The target is a protein adenylyltransferase from Thermoplasmata.

Target sequence: MEDTDVKIANVMDLESLGRSISPIAKRCNITGVFLFGSRARGDFDENSDYDLVVDVNDDYDIGDHVRFIDDVSKALGHDVDVITRRSLNDDRFSKDVLREMVHVC

Starting nanobody, numbered sequentially along the chain: QVQLQESGGGLVQAGGSLRLSCAASGREFDIPYSGWFRQAPGKEREFVATVEQSTDDTVYADFVKGRFTLSRDNAKNMVYLQMNSLKPEDTAVYYCGALASNSNSPPGATRLYWGQGTQVTVSS

The predicted pose of the binder on its target:
């Protein structure tokens, strides 16, 4: 069943995703990475983007932000959308993200 | 959707100068950061320079060493890279990049957009 296959791949994908992203996050002043969106819900296809929430430290700057997006996109072979956690608020979208997001690294 | 088009590349002798231009079109959305990357044959793409729109903060890669200057003309929706004292090792395809969101991105998210690239060749 396709849903079962996606769930099995998601577990393995999360471990592999964490191994790929962790060294990139560390050199970019990122202290946590979370996946949300279709890849977190399991309703993605092979062309789907990665949607990420990141926790950052006080040293994080625009150079870090650009390098993180570029390096992760290269590592994953897909476009990557990034939101910092501090930009999330009380609106419905932010609540949905916080409910569905899964820790990656 | 943001579309970026580079121009100004070409063949130049070592020690020479080129000015790269990046025209942005279709930008109905906030583009707070733009900059330049480059890729030489057989090498990974590397960061060259970026600028933040509201602060004029610029970041240059270490290899630039004051030889390149990034600038903007907001009235023309243009970003420029002035490259002086060019060396053969500067030979690469130069890409304009932008951090932006679009209607398909989650609210508050940014991603990188790329142009098609412009070839810079520096002969010794």
């Amino acid at each position: 069943m396709e849903d079962t296959d996606v769930k099995i791949a998601n577990v393995m994908d999360l471990e592999s995703l964490g191994r790929s992203i962790s060294p990139i996050a560390k050199r970019c002043n990122i202290t946590g990475v979370f996946l949300f969106g279709s890849r977190a819900r399991g309703d993605f296809d092979e062309n789907s983007d990665y949607d990420l929430v990141v926790d950052v430290n006080d040293d994080y700057d625009i150079g870090d932000h650009v390098r993180f997006i570029d390096d992760v996109s290269k590592a994953l072979g897909h476009d990557v959308d990034v939101i910092t956690r501090r930009s999330l608020n009380d609106d419905r979208f932010s609540k949905d993200v916080l409910r569905e997001m899964v820790h990656v690294c | 959707q943001v579309q970026l088009q580079e121009s100004g590349g070409g063949l130049v002798q070592a020690g020479g100068s080129l000015r790269l231009s990046c025209a942005a079109s279709g930008r109905e959305f906030d583009i707070p950061y733009s900059g330049w990357f480059r890729q030489a044959p057989g090498k990974e793409r590397e960061f060259v320079a970026t600028v933040e729109q509201s602060t004029d903060d610029t970041v240059y890669a270490d290899f630039v060493k004051g030889r390149f200057t990034l600038s903007r003309d907001n009235a023309k929706n243009m970003v420029y890279l002035q490259m002086n004292s060019l060396k053969p090792e500067d030979t690469a395809v130069y890409y304009c990049g932008a951090l932006a969101s679009n209607s398909n991105s989650p609210p508050g998210a940014t991603r990188l957009y790329w142009g098609q690239g412009t070839q810079v060749t520096v002969s010794s």

All structures and effects on binding described here are computed predictions, not measurements.

## Variant 1: Y33W and P107I

The starting design is the first template. Its Y33, in CDR1, rests against target I62, and its P107, in CDR3, against target F93. In silico, the affinity with Y33W and P107I is on par with the template's. W33 reaches target V66 as well as I62, while I107 leaves F93 and only grazes I83. Nearby binder residues P106 and A109 also lose contacts, so gains and losses may cancel. Neither edit is kept.

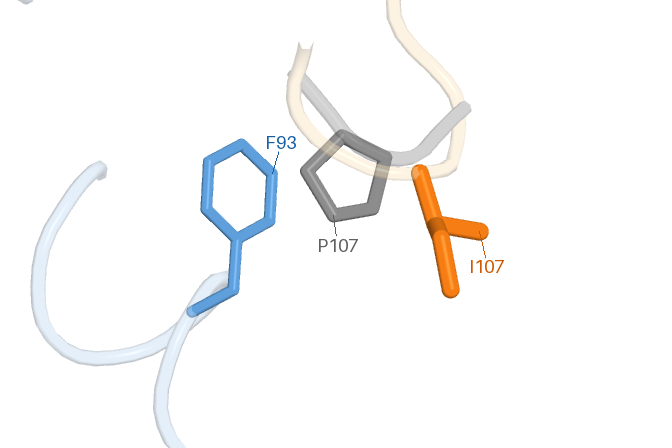
P107I beside target F93, with the old side chain in gray, the new one in orange and the target in blue. Dashes in these pictures mark polar contacts in a single prediction; a bond that most other predictions lack is treated as absent in the text.

## Variant 2: L112T

Binder L112, in CDR3, lies against V66, I69 and D70 on a target helix. Once L112T is made, the predicted interaction is essentially preserved. Threonine loses D70 but still meets V66 and I69, suggesting that a smaller side chain covers this hydrophobic patch adequately. The template keeps its leucine.

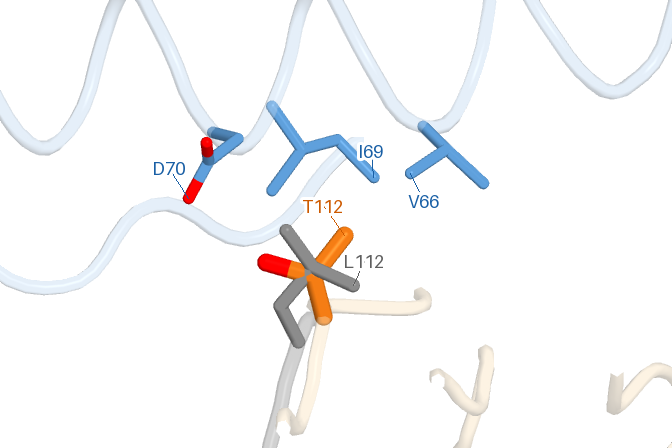
L112T with target V66, I69 and D70.

## Variant 3: P106S and T110V

In CDR3, P106 contacts target F36, D51, D81 and F93. Binder T110 hydrogen-bonds to target H65 and pairs its backbone with that of V82, on a target strand. With P106S and T110V, predicted affinity improves over the template.

S106 retains only F93, and V110 gives up the H65 bond while keeping the backbone pairing. Valine suits strand geometry and serine frees the loop from proline's constraint, so either could help, but their effects cannot be separated. This variant becomes the template.

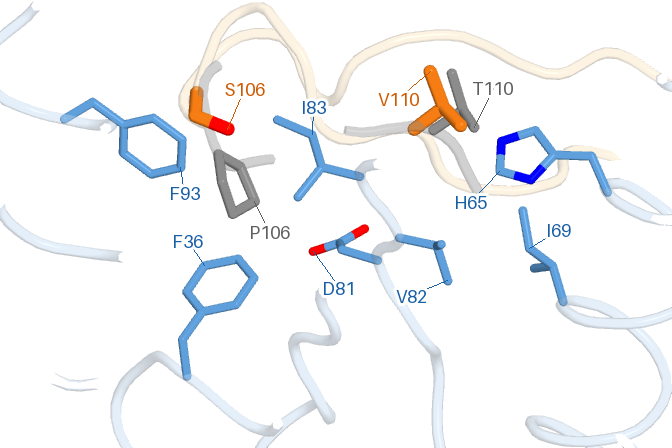
T110V and P106S with target residues including H65, V82 and F93.

## Variant 4: Y33D

Binder Y33 sets its ring against target I62. For Y33D, the predicted effect on binding is favorable. D33 still touches I62, and new contacts appear elsewhere: framework R45 forms a salt bridge with target D70, framework F47 meets target R67, and CDR2's E52 meets I62. Aspartate is no natural partner for isoleucine, so the benefit may be indirect, with a short polar residue letting the nanobody settle against the helix. Y33D joins the template.

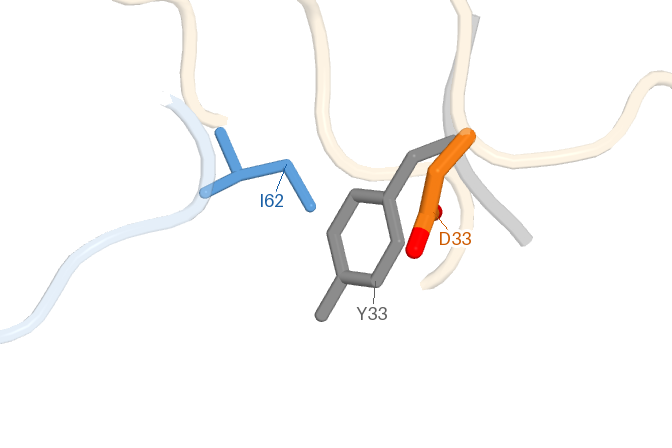
Y33D next to target I62.

## Variant 5: A109S and R111Y

In CDR3, A109 touches target D81, and R111 forms salt bridges with target D49, D79 and D81. In silico, affinity with A109S and R111Y falls far below the template's. The model finds no reliable binding arrangement, so there are no new contacts to interpret. Losing the positive charge at three aspartates is the likeliest cause, although A109S may contribute. Both edits are dropped.

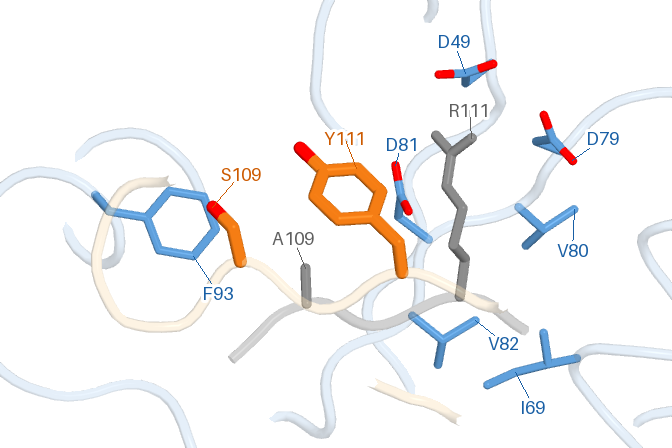
R111Y and A109S laid onto the earlier design's pose, with target residues including D49, D79 and D81.

## Variant 6: L99E

Binder L99, in CDR3, sits against target V66. Once L99E is made, the predicted interaction is severely undermined. Glutamate still touches V66 and adds a hydrogen bond to target H65. That bond probably cannot repay the cost of stripping water from a carboxylate beside a hydrophobic surface. Leucine stays.

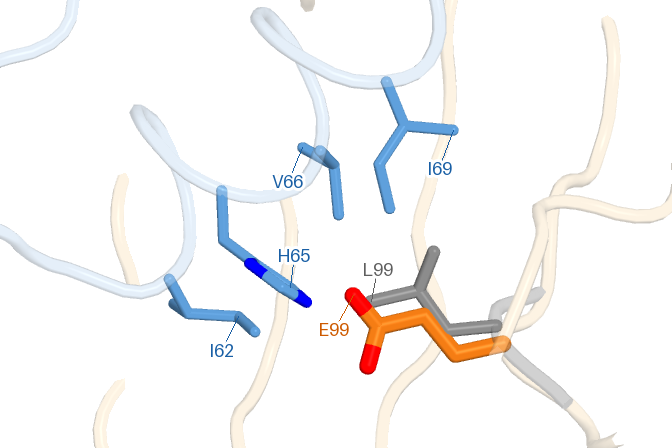
L99E with target I62, H65, V66 and I69.

## Variant 7: E52K and R111Y

Binder E52 contacts target I62, while binder R111 engages the aspartate cluster. With E52K and R111Y, predicted affinity declines steeply from the template.

The nanobody adopts a different pose, in which K52 hydrogen-bonds to the backbone of target D58 and Y60 and touches D61. Y111 makes no lasting contact. R111Y is common to this variant and variant 5, pointing to the lost arginine, though neither isolates it. The template is unchanged.

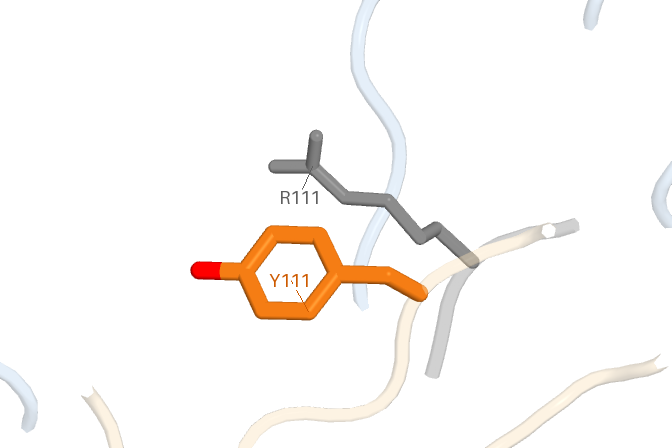
R111Y with the old binder laid onto the new pose, where no target residue is near enough to draw.

## Variant 8: D33E

Binder D33 lies against target I62, and D33E lengthens it by one methylene. The predicted verdict on binding is unfavorable. E33 touches the same residue, so the contacts do not explain the decline. Negative charge alone is evidently insufficient, and the exact placement of the carboxylate may matter. Aspartate stays.

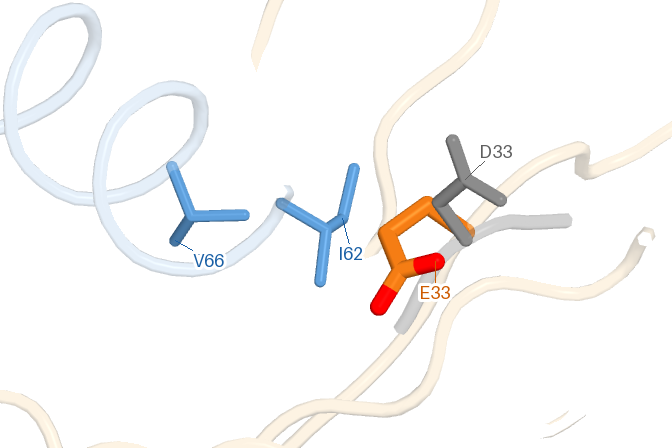
D33E with target I62 and V66.

## Variant 9: A109Y and V110N

Binder A109 touches target D81, and binder V110 pairs backbones with target V82. In silico, affinity with A109Y and V110N is far lower than the template's.

Yet Y109 contacts target F36, D81, I83 and F93 and hydrogen-bonds to D51 and D81, while N110 retains the backbone pairing. Asparagine is less suited to a strand than valine or threonine, which could offset those additions, but this pair alone cannot assign the cause. Neither edit is kept.

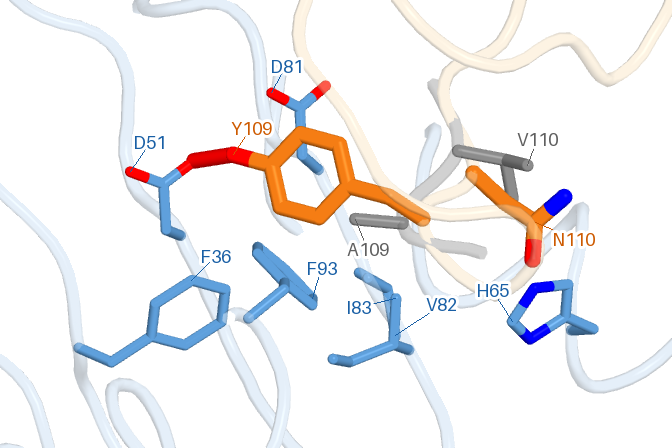
A109Y and V110N with target residues including D51, D81, V82 and I83.

## Variant 10: A109Y

Here A109Y is made alone, replacing the methyl group that touches target D81. The predicted interaction is preserved at about the template's level. Tyrosine spreads over target F36, D51, D81, I83 and F93 and hydrogen-bonds to D51, while binder P107 loses F93.

There is room for a large residue, but filling it brings no net gain. This also implicates V110N in variant 9, at least alongside Y109. The template retains alanine.

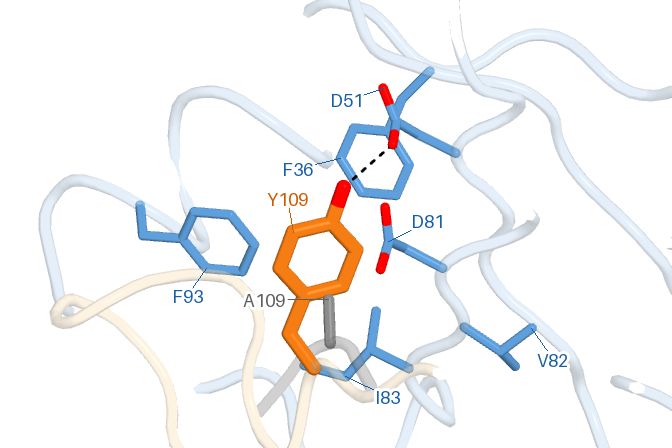
A109Y with target residues including F36, D51, I83 and F93.

## Variant 11: T50V

Binder T50, in CDR2, touches target I62. With T50V, predicted affinity improves on the template. Valine contacts both I62 and V66 of the target. The edit swaps a hydroxyl for a methyl with little change in shape, which probably gives these nonpolar side chains a better-matched neighbor. T50V is carried forward.

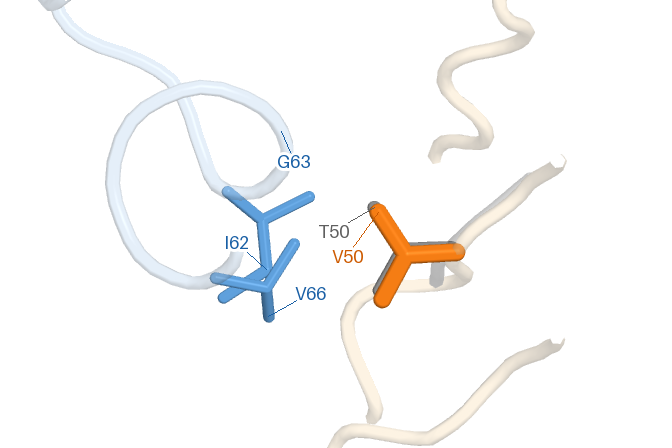
T50V with target I62, G63 and V66.

## Variant 12: S101I

Binder S101, in CDR3, has no persistent contact with the target. For S101I, the predicted effect on binding is unfavorable. Isoleucine finds no partner either, and binder A109 loses the contact it now has with target I83. A bulky, branched residue may shift the loop from outside the interface. Serine stays.

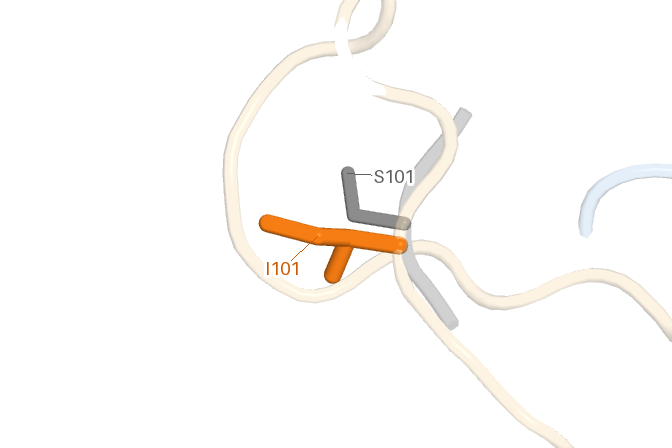
S101I, with no target residue near enough to draw.

## Variant 13: V50T and E52R

Binder V50 covers target I62 and V66, and binder E52 also touches I62. In silico, affinity with V50T and E52R drops far below the template's. Both new residues keep the same partners, so the contacts say little. Undoing the favorable T50V probably accounts for part of the loss, and a bulky arginine may add to it. Both edits are discarded.

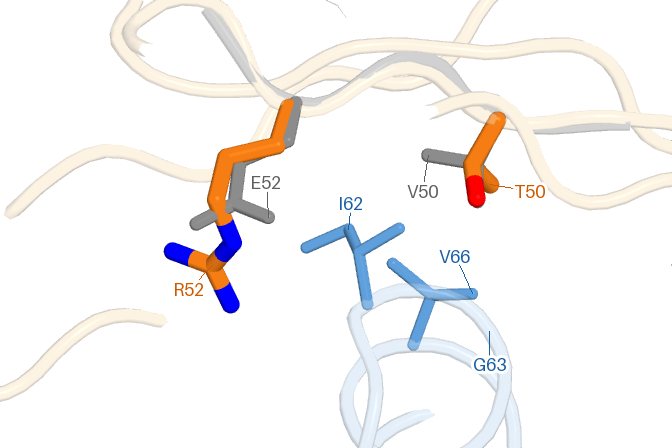
V50T and E52R with target I62, G63 and V66.

## Variant 14: S106M and A109M

Binder S106 touches target F93, and binder A109 touches target I83. Once S106M and A109M are made, the predicted interaction is about the same as before. M106 stays on F93, while M109 reaches F36, D51 and D81 in addition to I83. As with A109Y, this region seems to accept bulk without rewarding it. The template is unchanged.

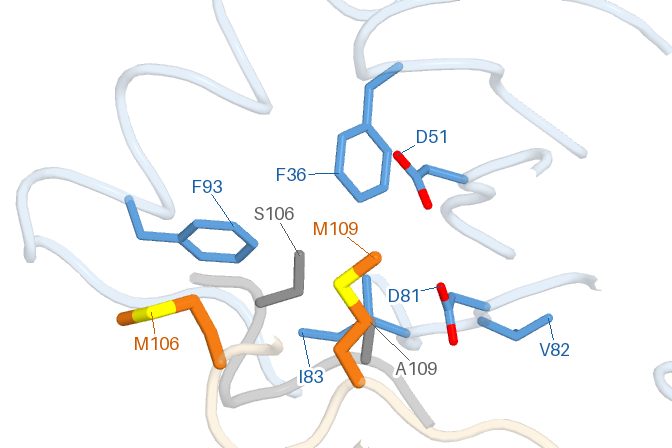
A109M and S106M with target residues including F36, D81, I83 and F93.

## Variant 15: R111F

R111F alone replaces the binder arginine that bridges target D49, D79 and D81. Predicted affinity shows a large decline from the template. F111 merely touches D81, and all the salt bridges at this position disappear. The V110 backbone bond to target V82 and the A109 contact with target I83 go too. The arginine therefore appears to hold this stretch of CDR3 in place, consistent with both R111Y variants. It stays.

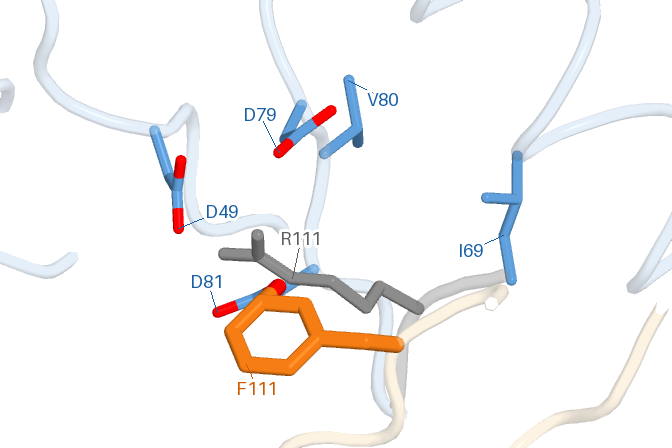
R111F with target residues including D49, D79 and D81.

## Variant 16: E52K

E52K alone reverses the charge of a binder residue that touches target I62. The predicted verdict on binding is neutral. Lysine keeps the I62 contact, perhaps through its aliphatic stem, so the sign of the charge seems unimportant. This supports R111Y as the main cause of the decline in variant 7. The template keeps glutamate.

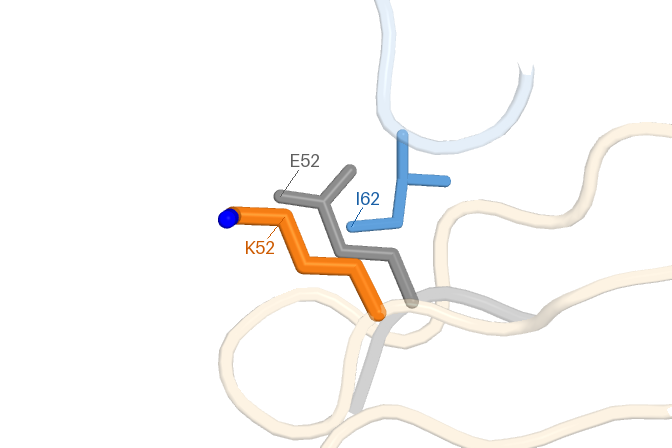
E52K next to target I62.

## Variant 17: D33L

D33L puts a hydrophobic residue where binder D33 meets target I62. In silico, affinity falls far below the template's. Leucine still touches I62, as binder V59 now does, but binder F47 loses target V66 and binder A109 loses target I83. The extra bulk may disturb how the nanobody sits, in keeping with aspartate outperforming the larger tyrosine and glutamate. The edit is not kept.

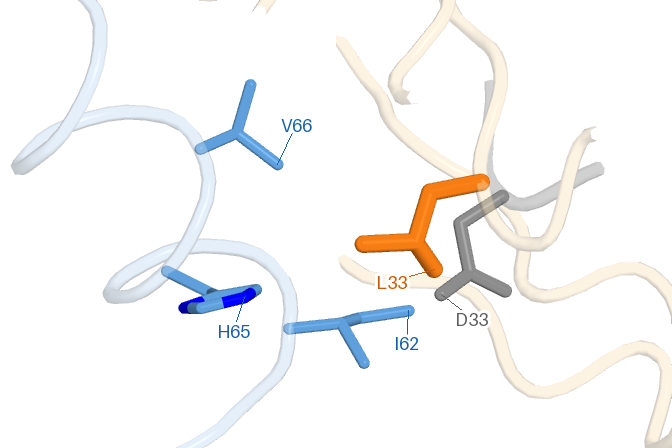
D33L with target I62, H65 and V66.

## The resulting design

The best design is variant 11, carrying Y33D, T50V, P106S and T110V. Its predicted binding is far better than the starting nanobody's, and its interface is modelled with confidence.

Final sequence: QVQLQESGGGLVQAGGSLRLSCAASGREFDIPDSGWFRQAPGKEREFVAVVEQSTDDTVYADFVKGRFTLSRDNAKNMVYLQMNSLKPEDTAVYYCGALASNSNSSPGAVRLYWGQGTQVTVSS

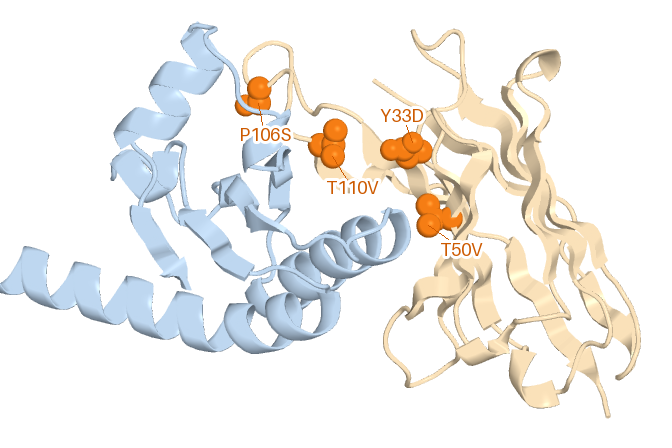
The final complex, with the target in pale blue, the binder in pale orange and the side chains that differ from the start as orange spheres.

## What this target wants

The predictions favor a binder that engages two sites. At the target's acidic cluster of D49, D79 and D81, they favor arginine at binder position 111, next to a strand-friendly residue such as V110 that pairs backbones with target V82.

On the helix, they favor nonpolar side chains against target I62, V66 and I69, supplied by binder V50, L99 and L112, with a short aspartate at position 33. Framework F37, F47 and W114 extend the packing, while framework R45 and E44 form salt bridges with target D70 and K74, though none of these was edited.

Binder position 52 tolerates lysine and 112 tolerates threonine, and added bulk at 106 and 109 brings no clear benefit. The predictions argue against aromatics at 111, glutamate at 99, glutamate or leucine at 33, isoleucine at 101 and probably asparagine at 110. Extra contacts alone are a poor guide to predicted binding here.